# Swapping side chains on a minibinder for a bacterial VOC family protein

The target is a bacterial VOC family protein: MATNTPVCHFAIHADDCERALAFYRAVFGWRFVAWGPPGFWRIDTGQPGLEGALHGRHEPLSGAGMRGFECSISVADVESTCRSIERHGGQITQPPFLIEGVGRVARFTDPEGNAACAMQYLEDVVPGTFEAEP

The starting minibinder is: SREALRRRQRNALIVLWKHVSDFPENEELRQLFKETEQALLEESEERFLEKATEVWELAKELYKERRAQ

Computed backbone of the complex, before any changes:
């Protein structure tokens, strides 16, 4: 393995969620499972260690709405990663925050302005592999 | 399985946190998020869903209000 920082999650923001579901099912064969609050789907792309989410877009694309997939990157040490992001021209937009039971997560923008997250899972937590059923 | 449920809940918390972090000064949203975390730690599926839904619904209202300004 050449890297220890895989993409572990991504989120698709959609104005019309049903239209987005239909597209990804038809073109890529992805599976979507509604789970949690109404208007939220989990995505199975078939890749172990990766799970997606799809939900409504919060801001219009003509403004601050998310373009592209909002990715999260698994890292060993989110504090060190944040320092490296700043050294290499990125900006931390939300500093590391402990989500109890999950891990420490930060939001950032790269030098091109793309938004993403860095996630340091708790030691006993393994990034989820999609499971369709218990 | 209990492990599969916990993995799903953790992924949901990550998504919810992104929404909560968009409204850092909102105390009610932060409190609901904390209660959702506690439901995960207590392994209460019913309470987790209840609180997660409350976070989601409040966040949606806050986004709606922001767009109207």
């Amino acid at each position: 393995m050449a890297t220890n920082t895989p993409v572990c999650h991504f989120a698709i923001h959609a104005d019309d969620c049903e239209r987005a579901l239909a597209f990804y099912r038809a073109v890529f064969g992805w599976r979507f499972v509604a789970w949690g609050p109404p208007g939220f789907w989990r995505i199975d792309t078939g890749q172990p260690g990766l799970e997606g989410a799809l939900h409504g877009r919060h801001e219009p694309l003509s403004g601050a709405g998310m373009r592209g997939f909002e990715c999260s990157i698994s890292v060993a040490d989110v504090e060190s990663t944040c320092r490296s992001i700043e050294r290499h021209g990125g900006q931390i937009t939300q500093p590391p925050f402990l989500i109890e039971g999950v891990g420490r997560v930060a939001r950032f923008t790269d030098p091109e302005g793309n938004a993403a997250c860095a996630m340091q899972y708790l030691e006993d937590v393994v990034p989820g592999t999609f499971e369709a059923e218990p | 399985s209990r492990e599969a449920l916990r993995r799903r809940q953790r992924n949901a918390l990550i998504v919810l946190w992104k929404h909560v972090s968009d409204f850092p000064e909102n105390e009610e949203l932060r409190q609901l998020f904390k209660e959702t975390e506690q439901a995960l730690l207590e392994e209460s599926e019913e309470r987790f869903l209840e609180k997660a839904t409350e976070v989601w619904e409040l966040a949606k209202e806050l986004y709606k209000e922001r767009r109207a300004q």

All structures and effects on binding here are computed from a model of the interface, not measured.

Variant 1. The binder's Ala4 grazes target Glu131, and its Arg10 lies against target Val102 and Val125. What does Ala4→Arg/Arg10→Phe do? Result: predicted binding is about the same, and the starting design remains the running best. Arg4 forms a salt bridge with Glu131, and Phe10 rests on the same valines, which suggests that this contact needs no charge.

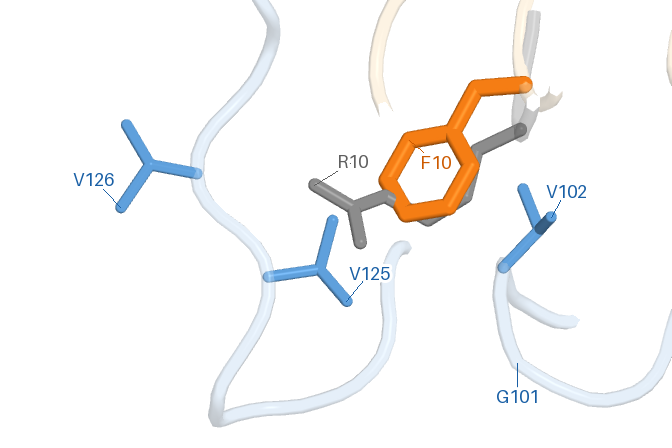
Arg10→Phe near target Val102 and Val125, with the old side chain gray, the new one orange and target residues blue. Dashes in these pictures mark polar contacts in a single prediction; the discussion ignores those that don't recur across predictions.

Variant 2. Binder Val15 touches target Phe40, while binder Arg66 pairs with target Glu59. How does Val15→Ile/Arg66→Phe fare? Result: it is predicted to weaken binding and is dropped. Ile15 also reaches target His9 and Ala53, and Phe66 trades the salt bridge for contact with target Leu61. Either crowding at position 15 or the lost charge pair could be responsible.

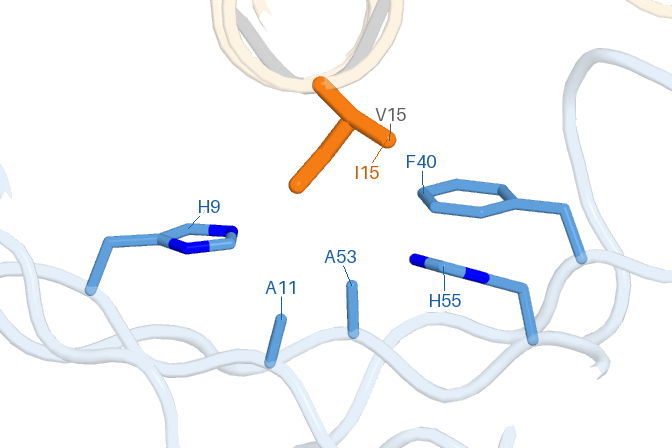
Val15→Ile among target His9, Phe40 and Ala53.

Variant 3. Leu13, on the binder's first helix, sits against target Ile99 and Val102. What follows from Leu13→Phe? Result: predicted affinity is far lower, so leucine stays. The model cannot place this binder with confidence. A rigid aromatic ring may be too bulky for the space that leucine fills.

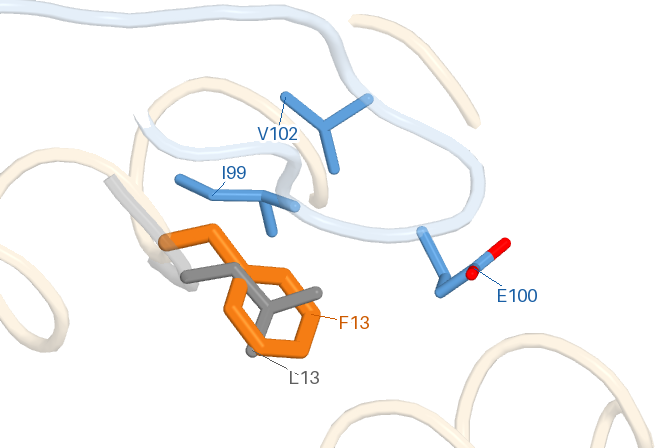
Leu13→Phe beside target Ile99 and Val102.

Variant 4. Binder Ala4 only brushes target Glu131, and binder Arg67 hydrogen-bonds to the backbone of target His58. What is the effect of Ala4→Ser/Arg67→Ala? Result: the modelled interaction hardly changes, and neither swap is kept. Ser4 remains marginal, and Ala67 just reaches target Glu59 and Pro60. The lost hydrogen bond appears dispensable.

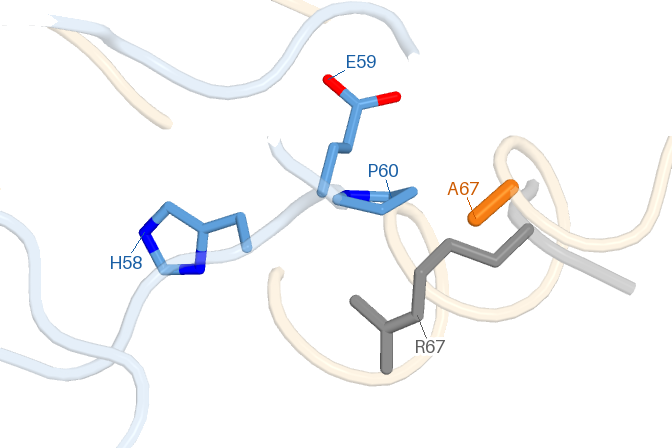
Arg67→Ala near target His58, Glu59 and Pro60.

Variant 5. Binder Lys18 lies against target Glu70 and Cys117, with its backbone hydrogen-bonded to target Arg107. Val55, on the binder's third helix, has no steady contact with the target. What does Lys18→Arg/Val55→Thr bring? Result: it is predicted to improve binding and becomes the running best. Arg18 keeps the backbone bond and adds a salt bridge to Glu70 and a hydrogen bond to target Ser72. Arginine's broad, charged tip can serve neighbouring acceptors at once. Since Thr55 stays off the target, this is the likelier explanation, though the swaps are not tested apart.

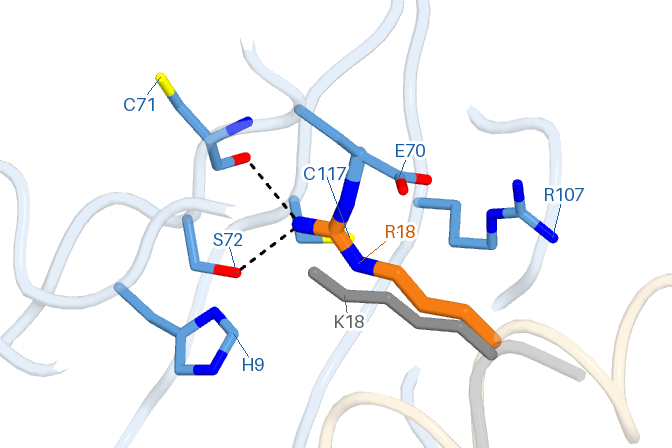
Lys18→Arg among target Glu70, Ser72, Arg107 and Cys117.

Variant 6. Ser1, at the binder's tip, makes no lasting target contact, and binder Gln9 rests on target Trp35. What happens with Ser1→Val/Gln9→Asn? Result: the pair is expected to hurt binding badly and is discarded. Val1 stays clear of the target, while Asn9 hydrogen-bonds to Trp35 instead of lying against it. Binder Asn11 also loses a hydrogen bond to target His9. The shorter asparagine may cover the tryptophan ring poorly, although Val1 could share the blame.

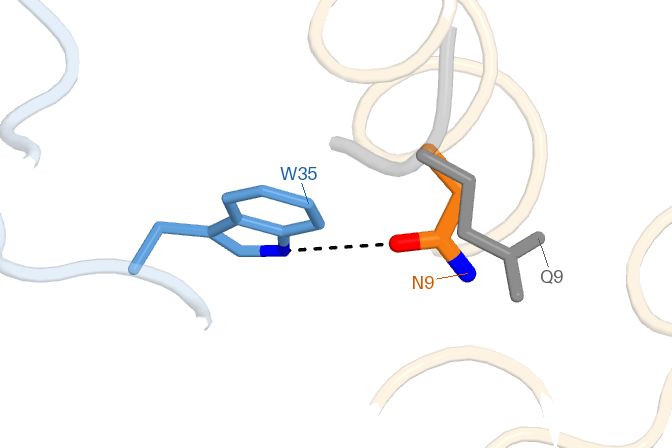
Gln9→Asn beside target Trp35.

Variant 7. Binder Gln9 and Glu45 both touch target Trp35, and Glu45 hydrogen-bonds to it. How does Gln9→Arg/Glu45→Val compare? Result: predicted affinity is about level, and the running best stands. Arg9 still lies on the ring, while Val45 scarcely reaches it. A long side chain at position 9 may matter more than the hydrogen bond from position 45.

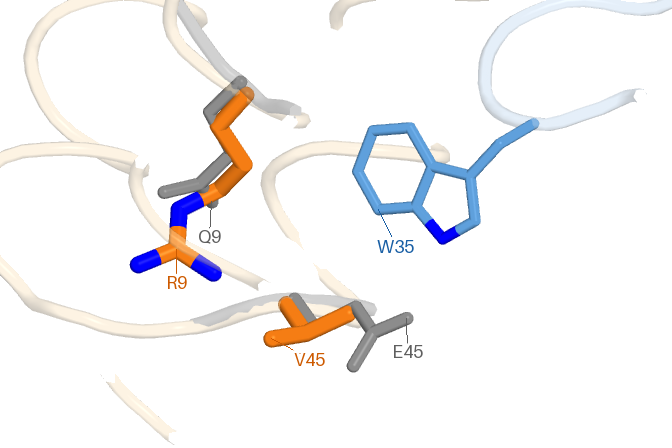
Gln9→Arg and Glu45→Val around target Trp35.

Variant 8. Binder Val15 meets target Phe40, and Phe33 on the binder's second helix covers target Phe97 and Ile99. What comes of Val15→Leu/Phe33→Ala? Result: the modelled interaction gets much weaker, and both swaps are dropped. No reliable bound arrangement emerges. Alanine probably leaves a hydrophobic patch uncovered, and leucine may crowd position 15, but their shares cannot be separated.

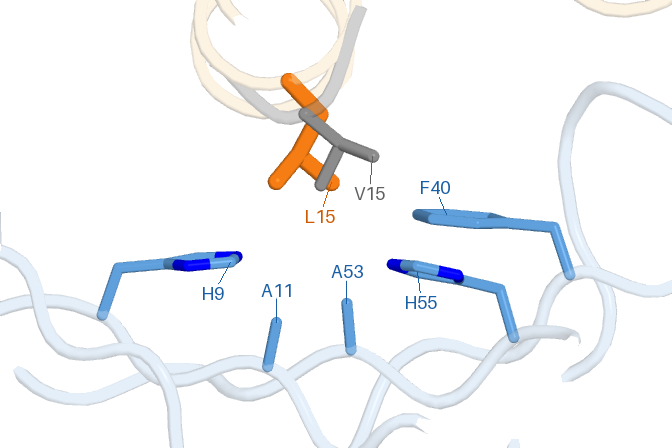
Val15→Leu among target His9, Phe40 and His55.

Variant 9. Binder Glu37 touches target Glu100 and hydrogen-bonds to its backbone. Binder Arg67 bonds to the backbone of target His58 and lies along Glu59 and Pro60. Does Glu37→Gln/Arg67→Ile shift the balance? Result: predicted binding is essentially unchanged, and the pair is not adopted. Gln37 keeps its backbone bond and adds contact with target Ile99, while Ile67 keeps the packing without the hydrogen bond. Neither charge seems essential.

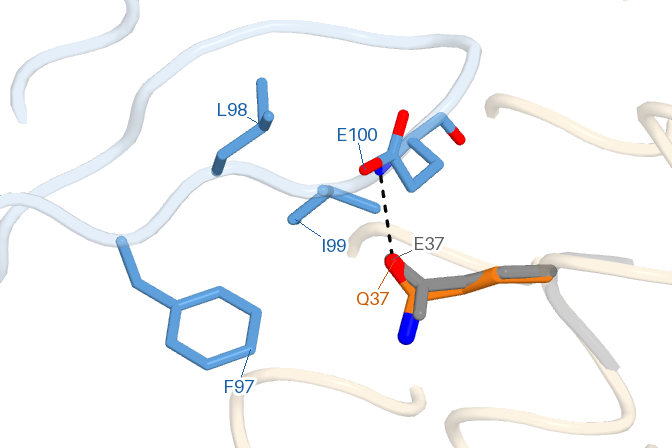
Glu37→Gln near target Ile99 and Glu100.

Variant 10. Leu49, on the binder's third helix, leans on target Trp35 and Gly36. What does Leu49→Gln do? Result: it is predicted to impair binding, so leucine remains. Gln49 touches only Gly36, and binder Glu45 loses its hydrogen bond to Trp35. A polar amide is probably a poorer partner than leucine for this side of the ring.

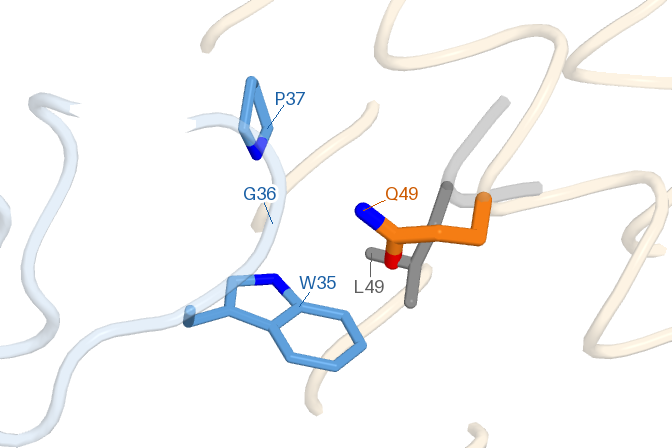
Leu49→Gln beside target Trp35, Gly36 and Pro37.

Variant 11. Binder Trp17 nestles among target Gln94, Phe97, Ile99, Val105, Ala106, Arg107 and Cys117. How does Trp17→Glu fare? Result: predicted affinity falls sharply, and the swap is rejected. The binder's placement becomes uncertain. Although glutamate could in principle pair with Arg107, it probably leaves a mostly nonpolar pocket underfilled and brings a charge that is costly to bury.

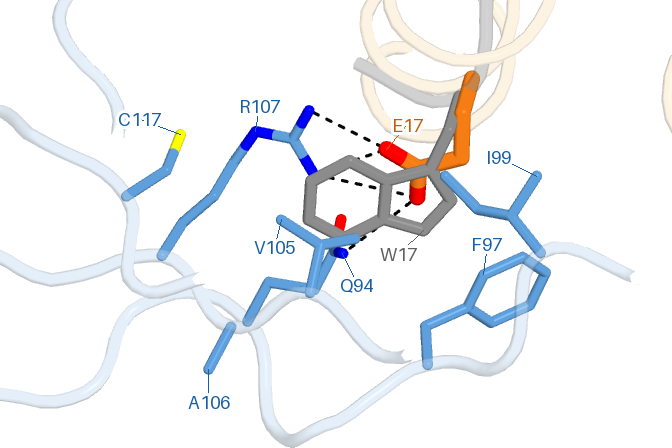
Trp17→Glu among target Phe97, Ile99, Val105 and Arg107.

Variant 12. Binder Arg7 touches target Gly128, bonds to the backbone of Thr129 and forms a salt bridge with Glu131. Binder Glu37 bonds to the backbone of target Glu100. What about Arg7→Ser/Glu37→Gln? Result: the modelled interaction gets stronger, making this the running best. Ser7 lies against Thr129 and keeps the backbone bond, binder Glu3 now reaches Thr129 too, and Gln37 again adds target Ile99. A small residue at position 7 may let this target loop settle closer. Variant 9 hints that Gln37 alone is not enough, but neither swap is isolated.

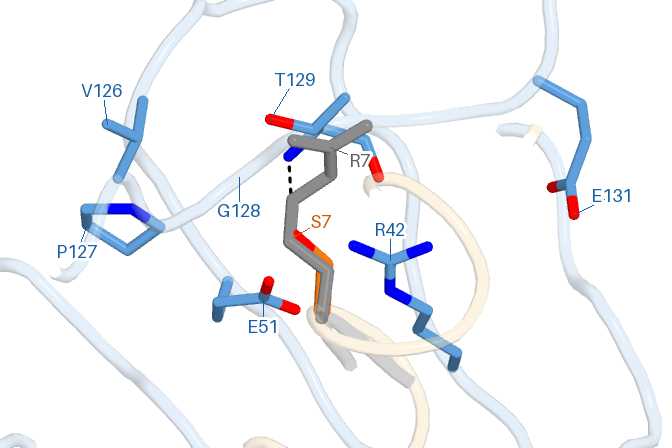
Arg7→Ser near target Gly128, Thr129 and Glu131.

Variant 13. Binder Gln37 touches target Ile99 and bonds to the backbone of Glu100, while binder Arg66 pairs with target Glu59. Where does Gln37→His/Arg66→Leu lead? Result: it is predicted to weaken binding greatly and is set aside. The model gives no trustworthy complex to inspect. Leucine cannot form the salt bridge, and histidine may lack glutamine's reach, so either could contribute.

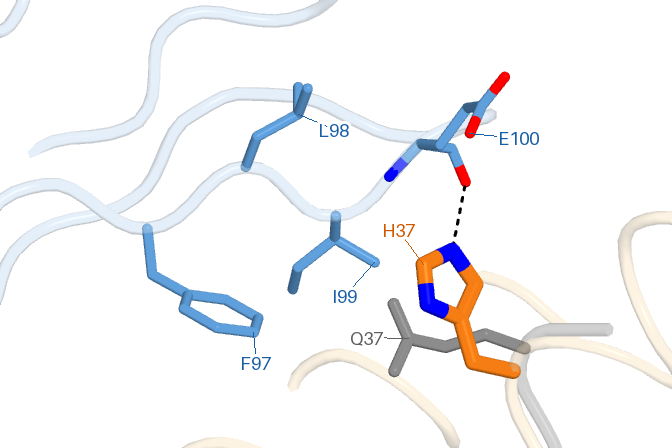
Gln37→His near target Ile99 and Glu100.

Variant 14. Binder Trp17 fills the pocket around target Phe97 and Val105, and binder Arg18 engages target Glu70 and Ser72. What is the effect of Trp17→Phe/Arg18→Gln? Result: predicted affinity is lower, and the running best stays. Phe17 keeps part of the pocket and touches target Gln94, but loses Ala106, Arg107 and Cys117. Gln18 still touches Glu70, without the salt bridge or the bond to Ser72. Both the smaller ring and the missing charge plausibly count.

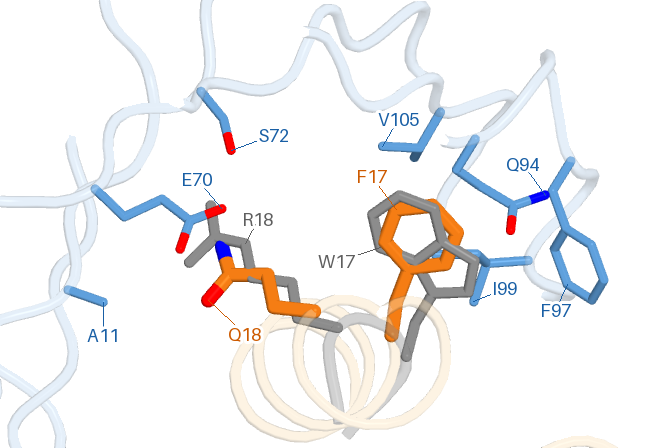
Trp17→Phe and Arg18→Gln with target Glu70, Ser72, Phe97 and Ile99.

Variant 15. Ala12, on the binder's first helix, touches target Phe40. What happens with Ala12→Val? Result: the swap is predicted to strengthen binding and joins the running best. Val12 reaches target Trp35 and Pro37 as well as Phe40. Its branched side chain probably fills a hydrophobic gap that alanine leaves open.

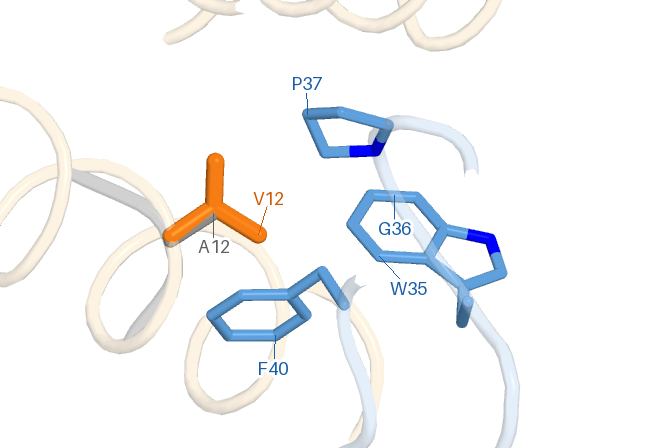
Ala12→Val among target Trp35, Pro37 and Phe40.

Variant 16. Binder Glu45 touches and hydrogen-bonds to target Trp35, and binder Arg66 pairs with target Glu59. How does Glu45→Gln/Arg66→Glu turn out? Result: it is expected to hurt binding severely and is not kept. Gln45 touches Trp35 without the hydrogen bond, and Glu66 puts a negative charge beside Glu59. Repulsion is the likelier cause, since variant 7 gives up the same hydrogen bond with little predicted effect.

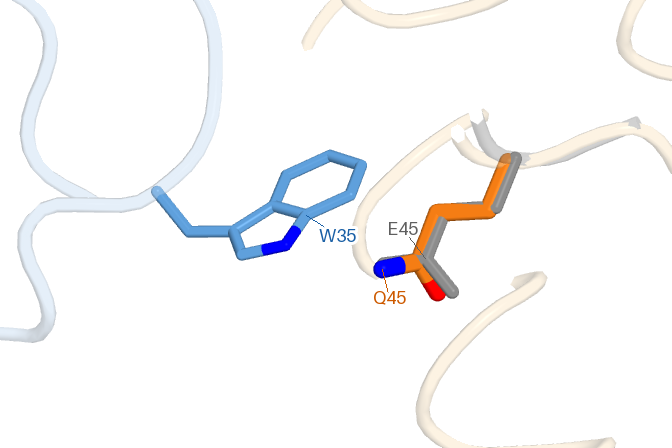
Glu45→Gln beside target Trp35.

Variant 17. The backbone of binder Ser1 now hydrogen-bonds to target Glu131, and binder Glu3 rests on target Thr129. What does Ser1→Gly/Glu3→Lys do? Result: modelled binding stays about where it is, and neither swap is carried forward. Both new residues only skim their partners, which suggests that these contacts at the binder's tip add little.

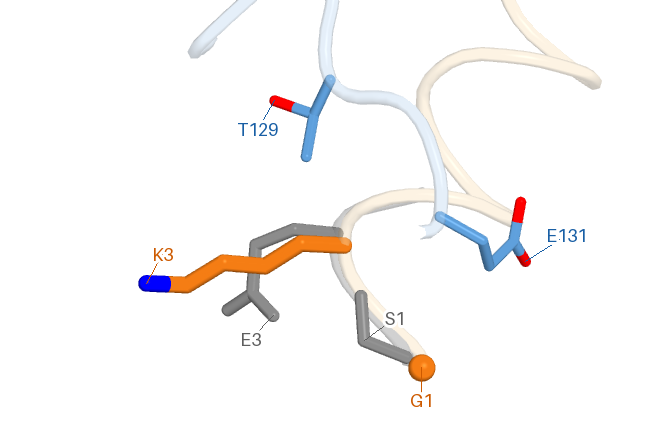
Ser1→Gly and Glu3→Lys near target Thr129 and Glu131.

The best design overall is variant 15, which carries Arg7→Ser/Ala12→Val/Lys18→Arg/Glu37→Gln/Val55→Thr. It is predicted to bind far better than the start, and its interface is modelled with confidence.

Its sequence is: SREALRSRQRNVLIVLWRHVSDFPENEELRQLFKETQQALLEESEERFLEKATETWELAKELYKERRAQ

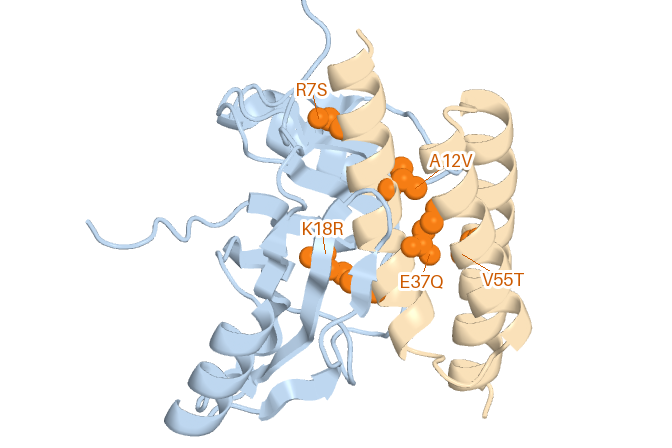
The whole final complex, with the target pale blue, the binder pale orange and the side chains that differ from the start as orange spheres.

Against this target, the predictions favor a closely fitted hydrophobic face on the binder's first helix. Trp17 fills the pocket around target Phe97 and Val105, Leu13 meets target Ile99 and Val102, and Val12 sits between target Trp35, Pro37 and Phe40. From the third helix, Leu49 gives target Trp35 a nonpolar partner. Binder Val15, Phe33 and a long side chain at position 9 also look worth keeping, though that evidence comes from paired swaps.

Around this core, and again on paired evidence, the predictions favor arginines facing the target's acids: binder Arg18 at target Glu70, and binder Arg66 at target Glu59. They also favor the binder's small Ser7 together with its neutral Gln37, each hydrogen-bonded to the backbone of a target loop. Binder positions 3, 4, 10 and 67 appear more forgiving. The changes to avoid on the binder are an aromatic ring at 13, an acid at 17 and a polar amide at 49, and probably also extra bulk at 15, a shorter side chain at 9 or 33, and loss of the positive charge at 18 or 66.